The target is a bacterial DUF433 domain-containing protein, with this sequence: MNYLATGYKHIQLDENHVPIIEGSTMKVVELITSHITYGWSPEELHFQYPHVALGKIYSALAYYWDHQTALDSDMKQRLEKVKTLQHQAPQSRITQKLKERGVIS

The starting binder is a nanobody (VHH), with this sequence: QVQLQESGGGVVGPGGSLRLACAFSGRTSDILSLAWFRQTPGEERDFVAAIYVLLDTTSYGDFVEGRFTITRDNAKNTVNLQMNFLKPEDTADYYCAATVLGRGGRIERYWGQGTQVTVSS

The two are predicted to dock like this:
């Protein structure tokens, strides 16, 4: 795969310019959404995603706060798509959290 | 409680394909992720692939290198792993796992019993 560097250790862009965590193809937005939805600390995120080293989790969090507008927009778009195809309790929880943060109406 | 049952394992030659299936049942509305792991004797379980429910995204371990695809069939309550271009190093017991949001917001993890994949020359 020809992934692009971002200037952040452990964070690359995939072929669609989506930020991913090096070594796992896990998207930064998925990690951040879990963090927001459940309030998980970096150590708890590592427990939930044991294939992602703790250092990579910290780099993803740093990347998010430096690119918050773009990643919040991506998160909103993905959530809208998922809610259209399925309506499940986890999507309701993240929707409430994003409303509280002002990302969606 | 979530119950998981794997199937589809077997013996295949190098370069071959197999499709693993995992049927899940019980309290499925609280599932946060569905994943496949693999294990060889004497080693810890290795991450293979996952589907994350919140944003419907997937993740794969490095060794997969585009050869495997994880999918979910909500109508059948199954999660499947399509494995292509299999190599001898893919020989392992493959386990399905679910992470579930339990009572009081506690995280619970459930495992199937495994299905053996053997890639032999």
């Amino acid at each position: 795969m020809n992934y692009l560097a971002t200037g952040y250790k452990h964070i690359q862009l995939d072929e669609n310019h989506v930020p991913i965590i090096e070594g796992s193809t896990m998207k930064v937005v998925e990690l951040i959404t879990s963090h927001i939805t459940y309030g998980w600390s970096p150590e708890e995120l590592h427990f939930q995603y044991p294939h992602v080293a703790l250092g990579k989790i910290y780099s993803a969090l740093a990347y998010y706060w430096d690119h918050q507008t773009a990643l919040d927009s991506d998160m909103k778009q993905r959530l809208e798509k998922v809610k259209t195809l399925q309506h499940q309790a986890p999507q309701s929880r993240i929707t409430q959290k994003l409303k509280e943060r002002g990302v969606i109406s | 409680q979530v119950q998981l049952q794997e199937s589809g394992g077997g013996v295949v030659g190098p370069g071959g394909s197999l499709r693993l299936a995992c049927a899940f049942s019980g309290r499925t509305s609280d599932i946060l992720s569905l994943a496949w792991f693999r294990q060889t004797p004497g080693e810890e379980r290795d991450f293979v692939a996952a589907i994350y429910v919140l944003l419907d995204t997937t993740s794969y371990g490095d060794f997969v290198e585009g050869r495997f695809t994880i999918t979910r069939d909500n109508a059948k309550n199954t999660v499947n792993l399509q494995m292509n271009f299999l190599k001898p190093e893919d020989t392992a017991d493959y386990y399905c796992a679910a992470t579930v949001l339990g009572r009081g917001g506690r995280i619970e993890r459930y495992w199937g019993q495994g299905t053996q994949v053997t890639v032999s020359s």

The site is largely helical. The nanobody's CDR2 loop lies across target Met26, Glu30, Thr33 and Tyr38, CDR1 meets target Tyr38 and Trp40, and CDR3 reaches target Trp40 and Gln48. The framework also touches the target, at Gly23 to Thr25 and at His51. Residues are numbered sequentially along each chain, not by an antibody scheme. All structures and binding outcomes here are computational predictions, with no experiments behind them. Each mutant is made from, and compared with, the best design so far, called the working design.

Y52S with D56L gives a poorer predicted binder. In CDR2, Tyr52 rests against target Met26, Glu30 and Tyr49 and hydrogen-bonds to His51, while binder Asp56 only grazes target Val82. The mutant cannot be placed reliably, but serine is probably too short to do the ring's work.

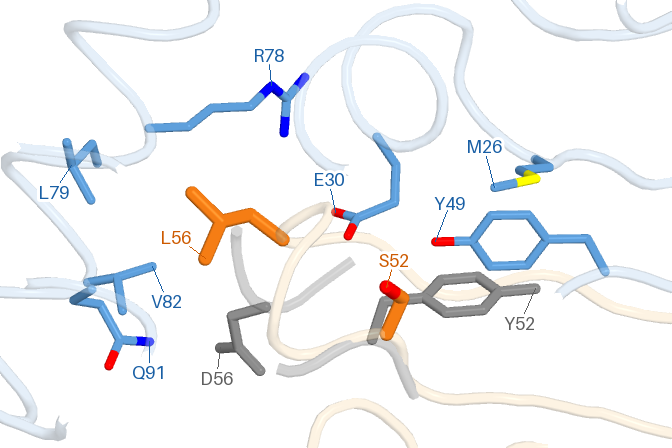
Y52S and D56L are laid onto the earlier pose, with old side chains gray, new ones orange, and target residues, including Met26, Glu30 and Val82, blue. In every panel, a dashed line is a polar contact in that particular model; the text counts only contacts that most of the models share.

T99N with I107A, both in CDR3, brings a large predicted gain. Thr99 hardly reached target Gln48, whereas Asn99 hydrogen-bonds to its backbone. Ala107 keeps isoleucine's contact with target Trp40 and trades packing on Gln48 for a backbone hydrogen bond. Nearby, binder Gly105 gains a backbone hydrogen bond to target Trp40, and binder Arg106 a salt bridge to target Glu44. A smaller side chain may let the loop settle closer, though neither mutation is tested alone. Both enter the working design.

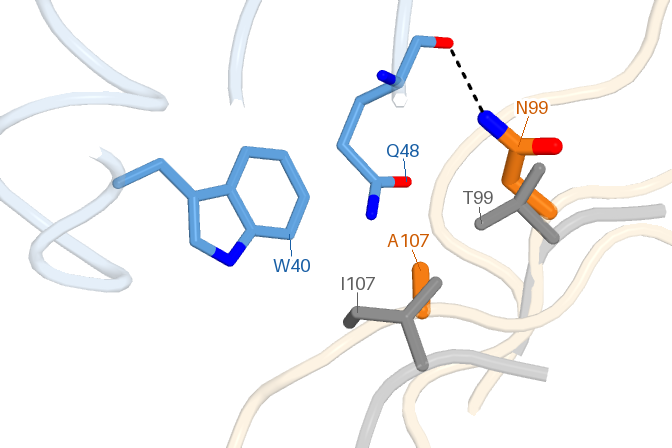
I107A and T99N are shown with target Trp40 and Gln48.

The mutant carrying Y52D, L55G and S59A ranks far lower. It gives up the Tyr52 ring, the contact of Ser59 with target Met26, and the packing of Leu55 against target Val29, Glu30, Thr33 and Arg78. No dependable pose emerges. Plausibly CDR2 loses too much nonpolar surface, while aspartate brings a negative charge near target Glu30.

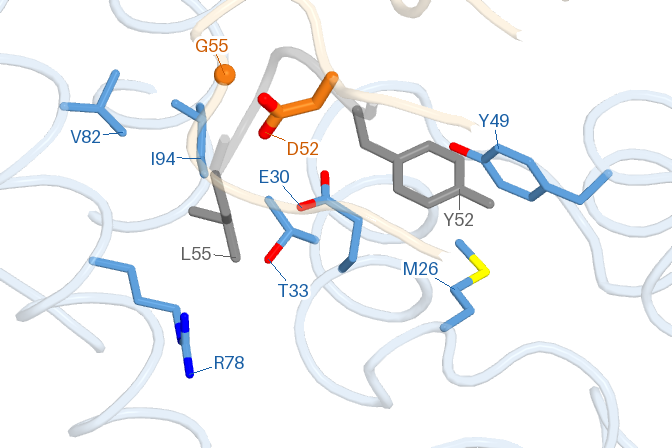
L55G and Y52D are superimposed on the earlier pose, near target Met26, Glu30, Thr33 and Arg78.

Together, Y52R, L54S and A107L come out far behind in the prediction. Binder Leu54 had been lying on target Thr33, Ser34, Thr37, Tyr38 and Pro90, a patch that a small polar serine would probably cover poorly. The mutant's placement is uncertain, and losing Tyr52 or restoring bulk at binder position 107 could matter as much.

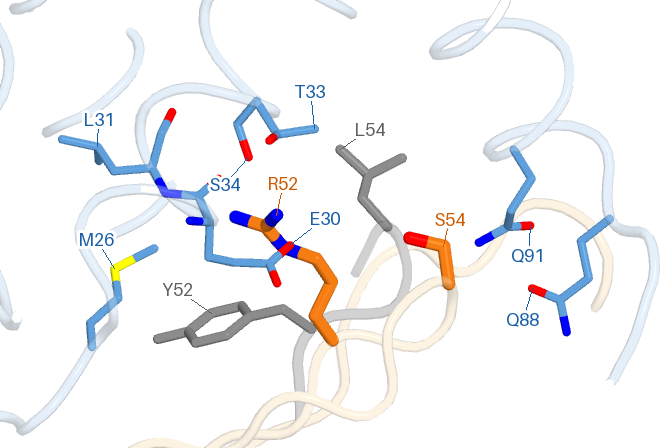
Y52R and L54S are laid onto the earlier pose, beside target Met26, Glu30, Thr33 and Ser34.

The predicted effect of Y52D, V53I, L55I and G105W is negative. The binder shifts, leaving Asp52 barely in reach of target Tyr38 and Tyr49 and breaking the hydrogen bond from binder Thr57 to target Glu30. Ile55 sits on target Thr33 and Ser34, away from most of leucine's partners, and Ile53 touches little. Trp105 adds packing on target Lys97, apparently too little to offset the disruption in CDR2.

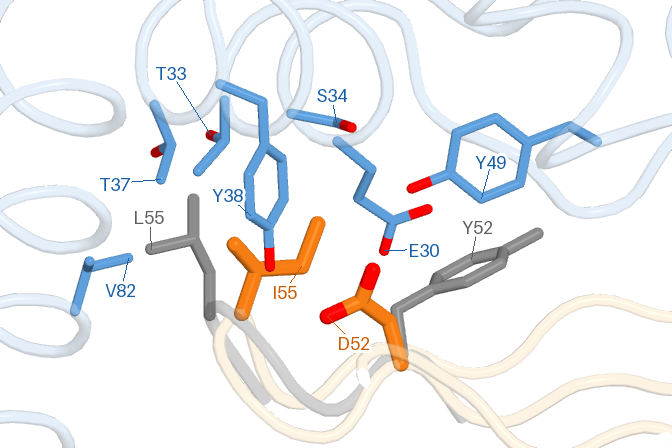
L55I and Y52D appear with target Glu30, Thr33, Ser34, Tyr38 and Tyr49.

Combining V53P, T57S and L101G produces a predicted loss. Binder Thr57 had packed against target Lys27 and hydrogen-bonded to Glu30, and binder Leu101 had leaned on target Tyr38. None of the new residues holds a steady contact, and in the altered pose binder Tyr52 leaves target Met26, Glu30 and His51. Serine retains a hydroxyl, so threonine's methyl group may matter, although proline or glycine could also reshape the loops.

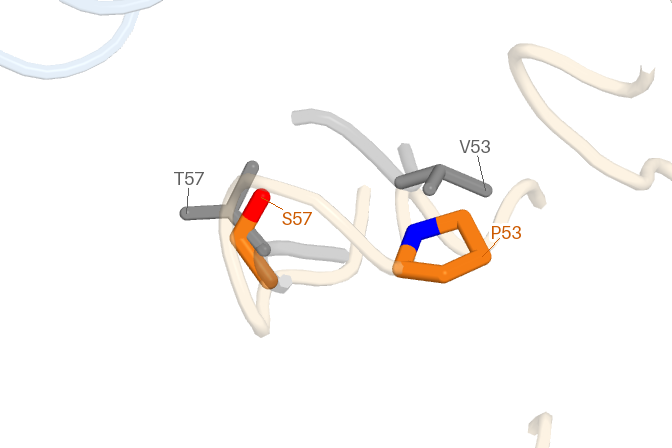
T57S and V53P are shown with the old binder laid onto the new pose, and no target residue close enough to draw.

G105V with R109Q leaves the ranking about level. Val105 keeps the hydrogen bond to target Trp40, which makes sense for a bond made through the backbone. Gln109 loses arginine's hydrogen bond to the target Gln48 backbone and its packing on Pro50. These CDR3 positions seem tolerant, unless opposing effects cancel. The working design stays as it is.

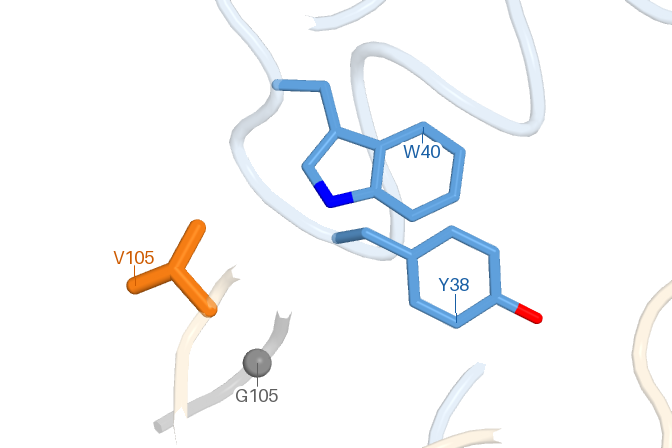
G105V is shown beside target Tyr38 and Trp40.

With L32N, L101I and G105I, the nanobody is a better predicted binder. In CDR1, Asn32 keeps leucine's contact with target Tyr38, gives up Trp40 and adds a hydrogen bond to Tyr49. In CDR3, Ile101 now covers target Trp40 as well as Tyr38, while Ile105 loses the backbone bond and merely brushes Trp40. The gain may come from adding a polar bond while both rings stay covered. All three mutations are carried forward.

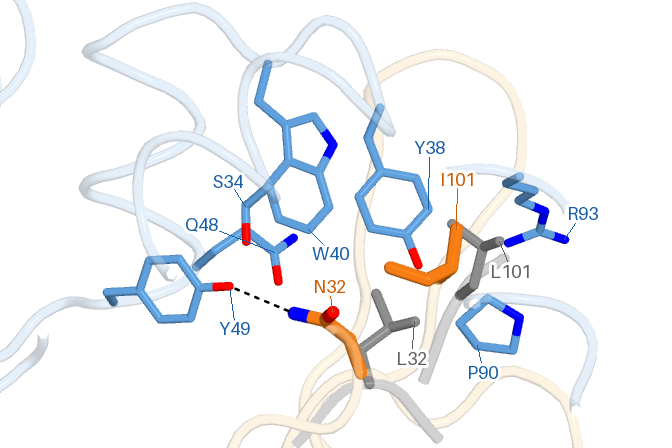
L32N and L101I appear among target Tyr38, Trp40 and Tyr49.

Y52R with T58V is a large predicted loss. Arg52 still lies against target Met26, Glu30 and Tyr49 and even forms a salt bridge with Glu30, but the hydrogen bond to His51 is gone. Binder Val53 and Leu54 also lose contacts with target Gln91 and Pro90, respectively, while Val58 stays as peripheral as threonine was. Charge pairing seems a poor substitute for tyrosine's flat ring and hydroxyl, though T58V may share the cost.

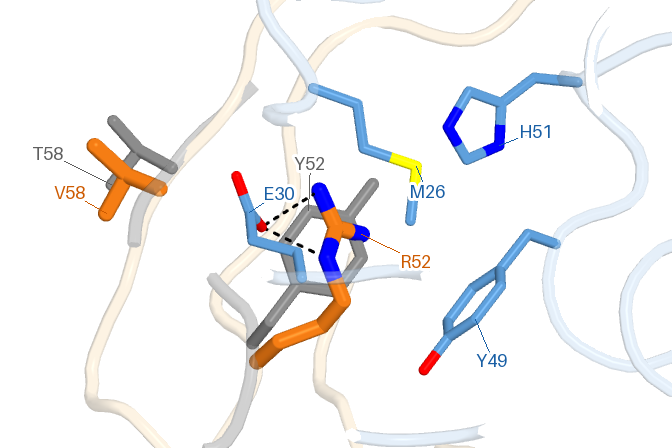
Y52R and T58V are shown with target Met26, Glu30, Tyr49 and His51.

Pairing L54V with T57V ranks far lower. Val54 keeps target Thr33, Pro90 and Ile94 and picks up Gln91, but no longer reaches Thr37 or Tyr38. Val57 resembles threonine in shape yet lacks its hydroxyl, so it loses the hydrogen bond to target Glu30, and it scarcely meets Lys27. Either the shorter reach or the missing bond could explain the drop.

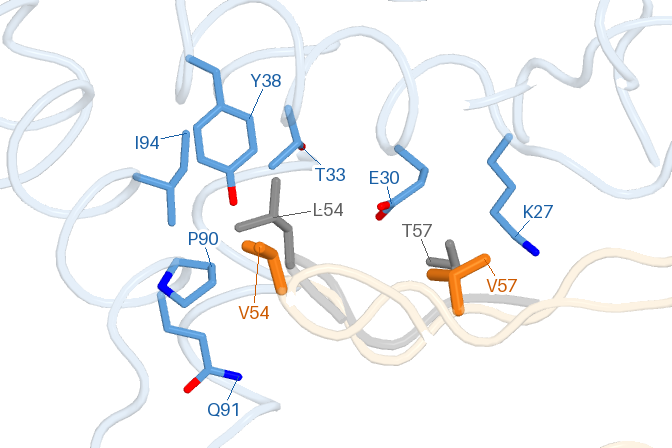
L54V and T57V appear with target Lys27, Glu30, Thr33, Tyr38 and Pro90.

L55G, D56G, I101L and A107L make a much poorer predicted binder. There is no trustworthy pose to inspect, but glycine removes the Leu55 side chain from its place among target Val29, Glu30, Thr33, Arg78 and Leu79. Adjacent glycines may also loosen CDR2, and the CDR3 mutations could disturb packing on target Trp40.

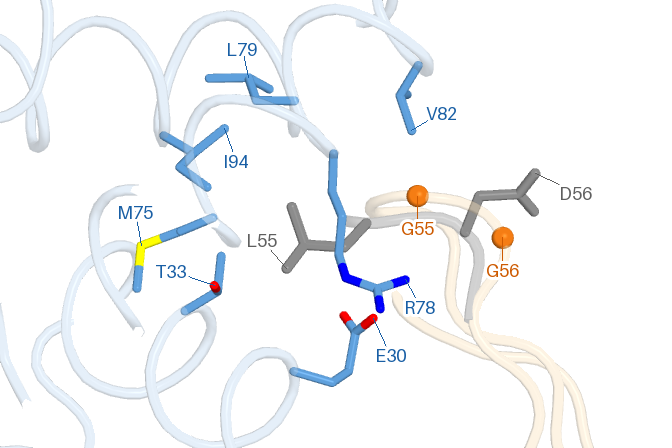
L55G and D56G are superimposed on the earlier pose, near target Thr33, Arg78, Leu79 and Val82.

For Y52K, L55D, I105L and R106N, the predicted effect is strongly negative. Binder Ile105 and Arg106 were making only glancing contacts, so suspicion falls on CDR2, where well-packed residues become charged. Burying a charge means stripping water from it, which is costly, but without a reliable pose this explanation remains an inference.

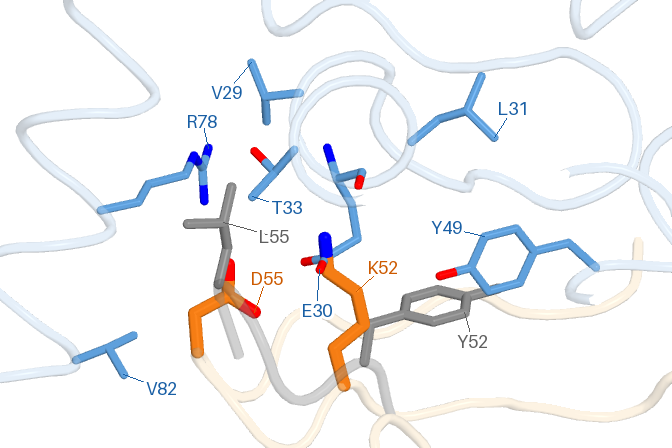
L55D and Y52K are laid onto the earlier pose, with target Val29, Glu30, Tyr49 and Arg78.

The mutant with V53D, L55F and A107L falls far behind in the prediction. Phe55 touches target Thr33, Arg78 and Val82 but loses Val29, Glu30 and Leu79, and Asp53 loses a backbone hydrogen bond to target Gln91. Leu107 gains packing on target Phe47 and Gln48, yet the binder moves and its Tyr52 comes off target Met26 and Glu30. Being hydrophobic may not suffice at binder position 55 if the shape differs.

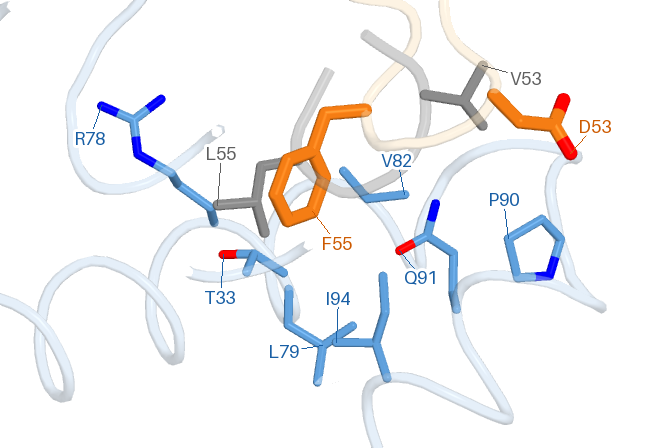
L55F and V53D are shown with target Thr33, Arg78, Val82 and Pro90.

Y52N, T57V, I101Q and R109K together give a large predicted loss. The mutant has no convincing placement. It lacks both the Tyr52 ring and the Thr57 hydroxyl that met target Glu30, and it puts a polar glutamine where Ile101 covered target Tyr38 and Trp40. Any of these could contribute.

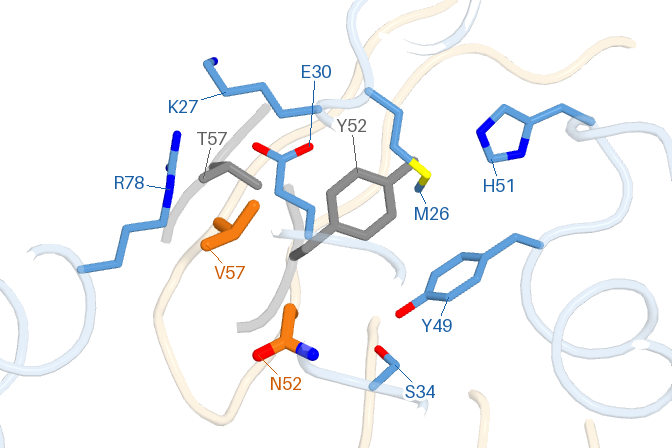
Y52N and T57V appear with target Met26, Lys27, Glu30 and His51.

N32L with T57K ranks much lower. Leu32 regains target Trp40 and adds Ile94, at the price of the hydrogen bond to Tyr49. Lys57 forms a salt bridge with target Glu30, but the pose changes and binder Tyr52 loses target Met26 and Glu30. Since earlier working designs held those contacts with Leu32 present, the long lysine is the likelier cause.

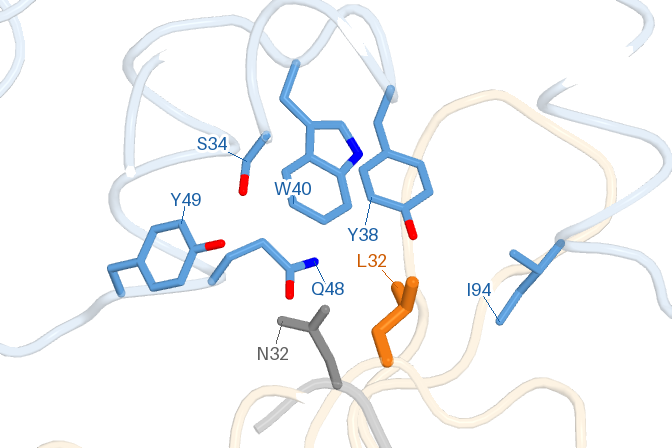
N32L is shown among target Tyr38, Trp40, Tyr49 and Ile94.

D30N, L55P and T57K yield a far poorer predicted binder. Pro55 moves onto target Met26, Glu30 and Tyr49, while binder Tyr52 loses its packing on the first two. Lys57 again pairs with target Glu30 but also approaches the like-charged Lys27, and binder Asn30 has no lasting contact. CDR2 appears to have slid out of position.

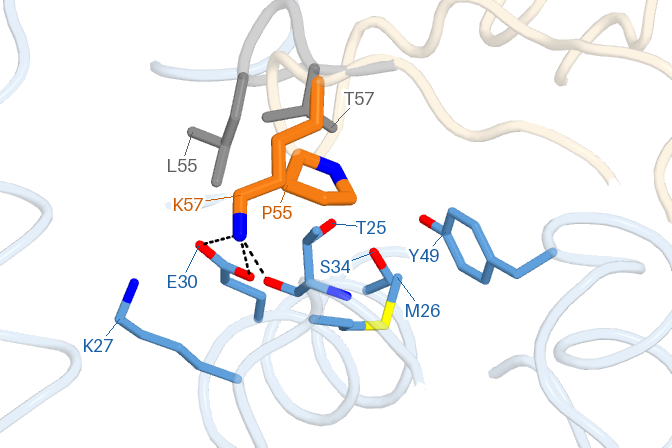
L55P and T57K are shown with the old binder laid onto the new pose, near target Met26, Lys27, Glu30 and Tyr49.

L55S with T57R has a strongly negative predicted effect. The binder cannot be positioned with confidence. Serine presumably forfeits leucine's nonpolar packing, and arginine, like lysine, may be too long for threonine's place beside target Lys27 and Glu30.

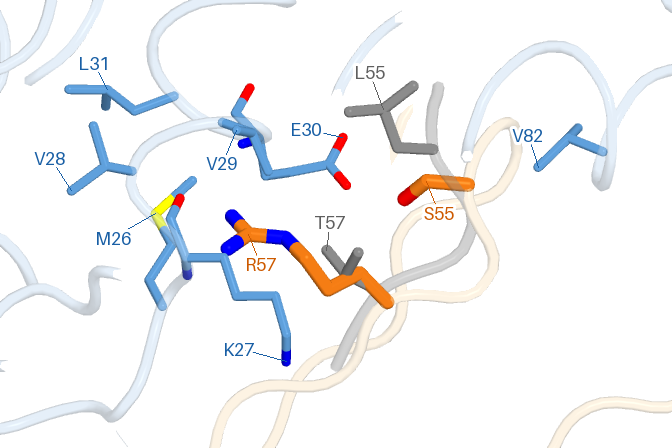
L55S and T57R are superimposed on the earlier pose, beside target Lys27, Val29 and Glu30.

S29D, N32V, V53R and D56G come out ahead in the prediction. Arg53 exchanges valine's contacts at target Pro90 and Gln91 for side-chain and backbone hydrogen bonds to Gln86 and packing on Ile94. Val32 drops the bond to target Tyr49 but touches both Tyr38 and Ile94. Asp29 settles against target Ala89, and Gly56 remains marginal. Binder Asp30 now engages target Arg93, although binder Arg27 brings a like charge close to it and binder Leu54 and Ile101 give up some packing. A broader hold on the target from Gln86 to Ile94 may explain the gain, which cannot be assigned to one mutation. All four are kept.

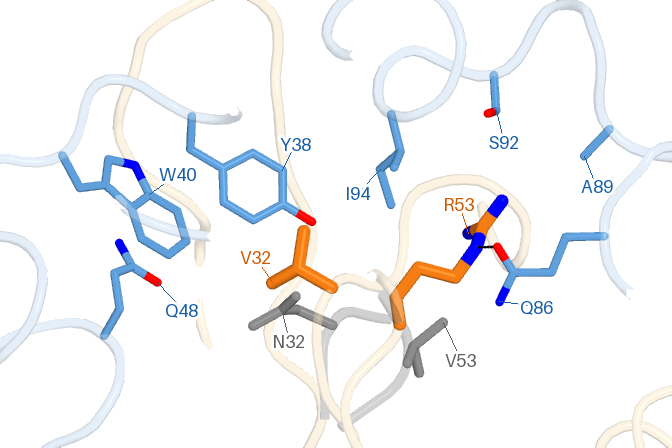
V53R and N32V appear with target Tyr38, Gln86, Ala89 and Ile94.

This working design is the best overall and a far better predicted binder than the start, with a confidently modelled interface. It carries S29D, N32V, V53R, D56G, T99N, L101I, G105I and I107A.

Its sequence is: QVQLQESGGGVVGPGGSLRLACAFSGRTDDIVSLAWFRQTPGEERDFVAAIYRLLGTTSYGDFVEGRFTITRDNAKNTVNLQMNFLKPEDTADYYCAANVIGRGIRAERYWGQGTQVTVSS

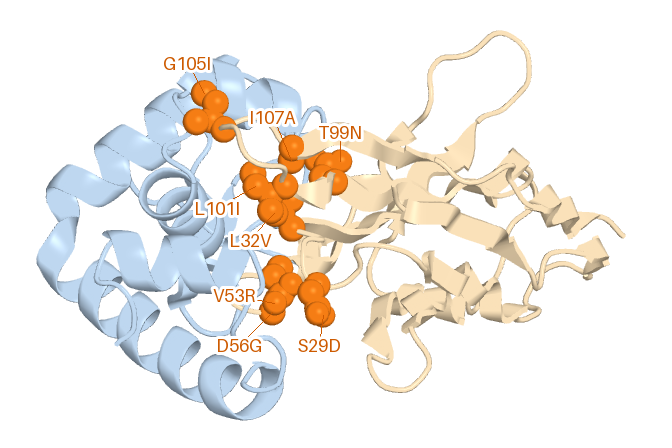
The whole final complex is shown with the target pale blue, the binder pale orange, and side chains that differ from the start as orange spheres.

Against this target, the predictions favor an intact CDR2 core. Binder Tyr52 supplies a ring for target Met26, Glu30 and Tyr49 and a hydrogen bond to His51. Leucines at binder positions 54 and 55 cover the target helix around Thr33, and Thr57 offers target Glu30 a hydroxyl on a compact, branched side chain. Every mutant that alters one of these ranks lower, though always with other mutations present.

Around that core, the predictions favor binder Asn99 with a small Ala107 facing target Gln48 and Trp40, modest aliphatic side chains at binder positions 32 and 101 near target Tyr38 and Ile94, and a long hydrogen-bond donor at binder position 53 reaching target Gln86. Binder Asp30 and Arg106 provide complementary charges for target Arg93 and Glu44. The changes predicted to be worth avoiding are shrinking or reshaping the core leucines, restoring bulk at binder position 107, and putting charges at binder positions 52, 55 or 57, even when a salt bridge to target Glu30 is on offer.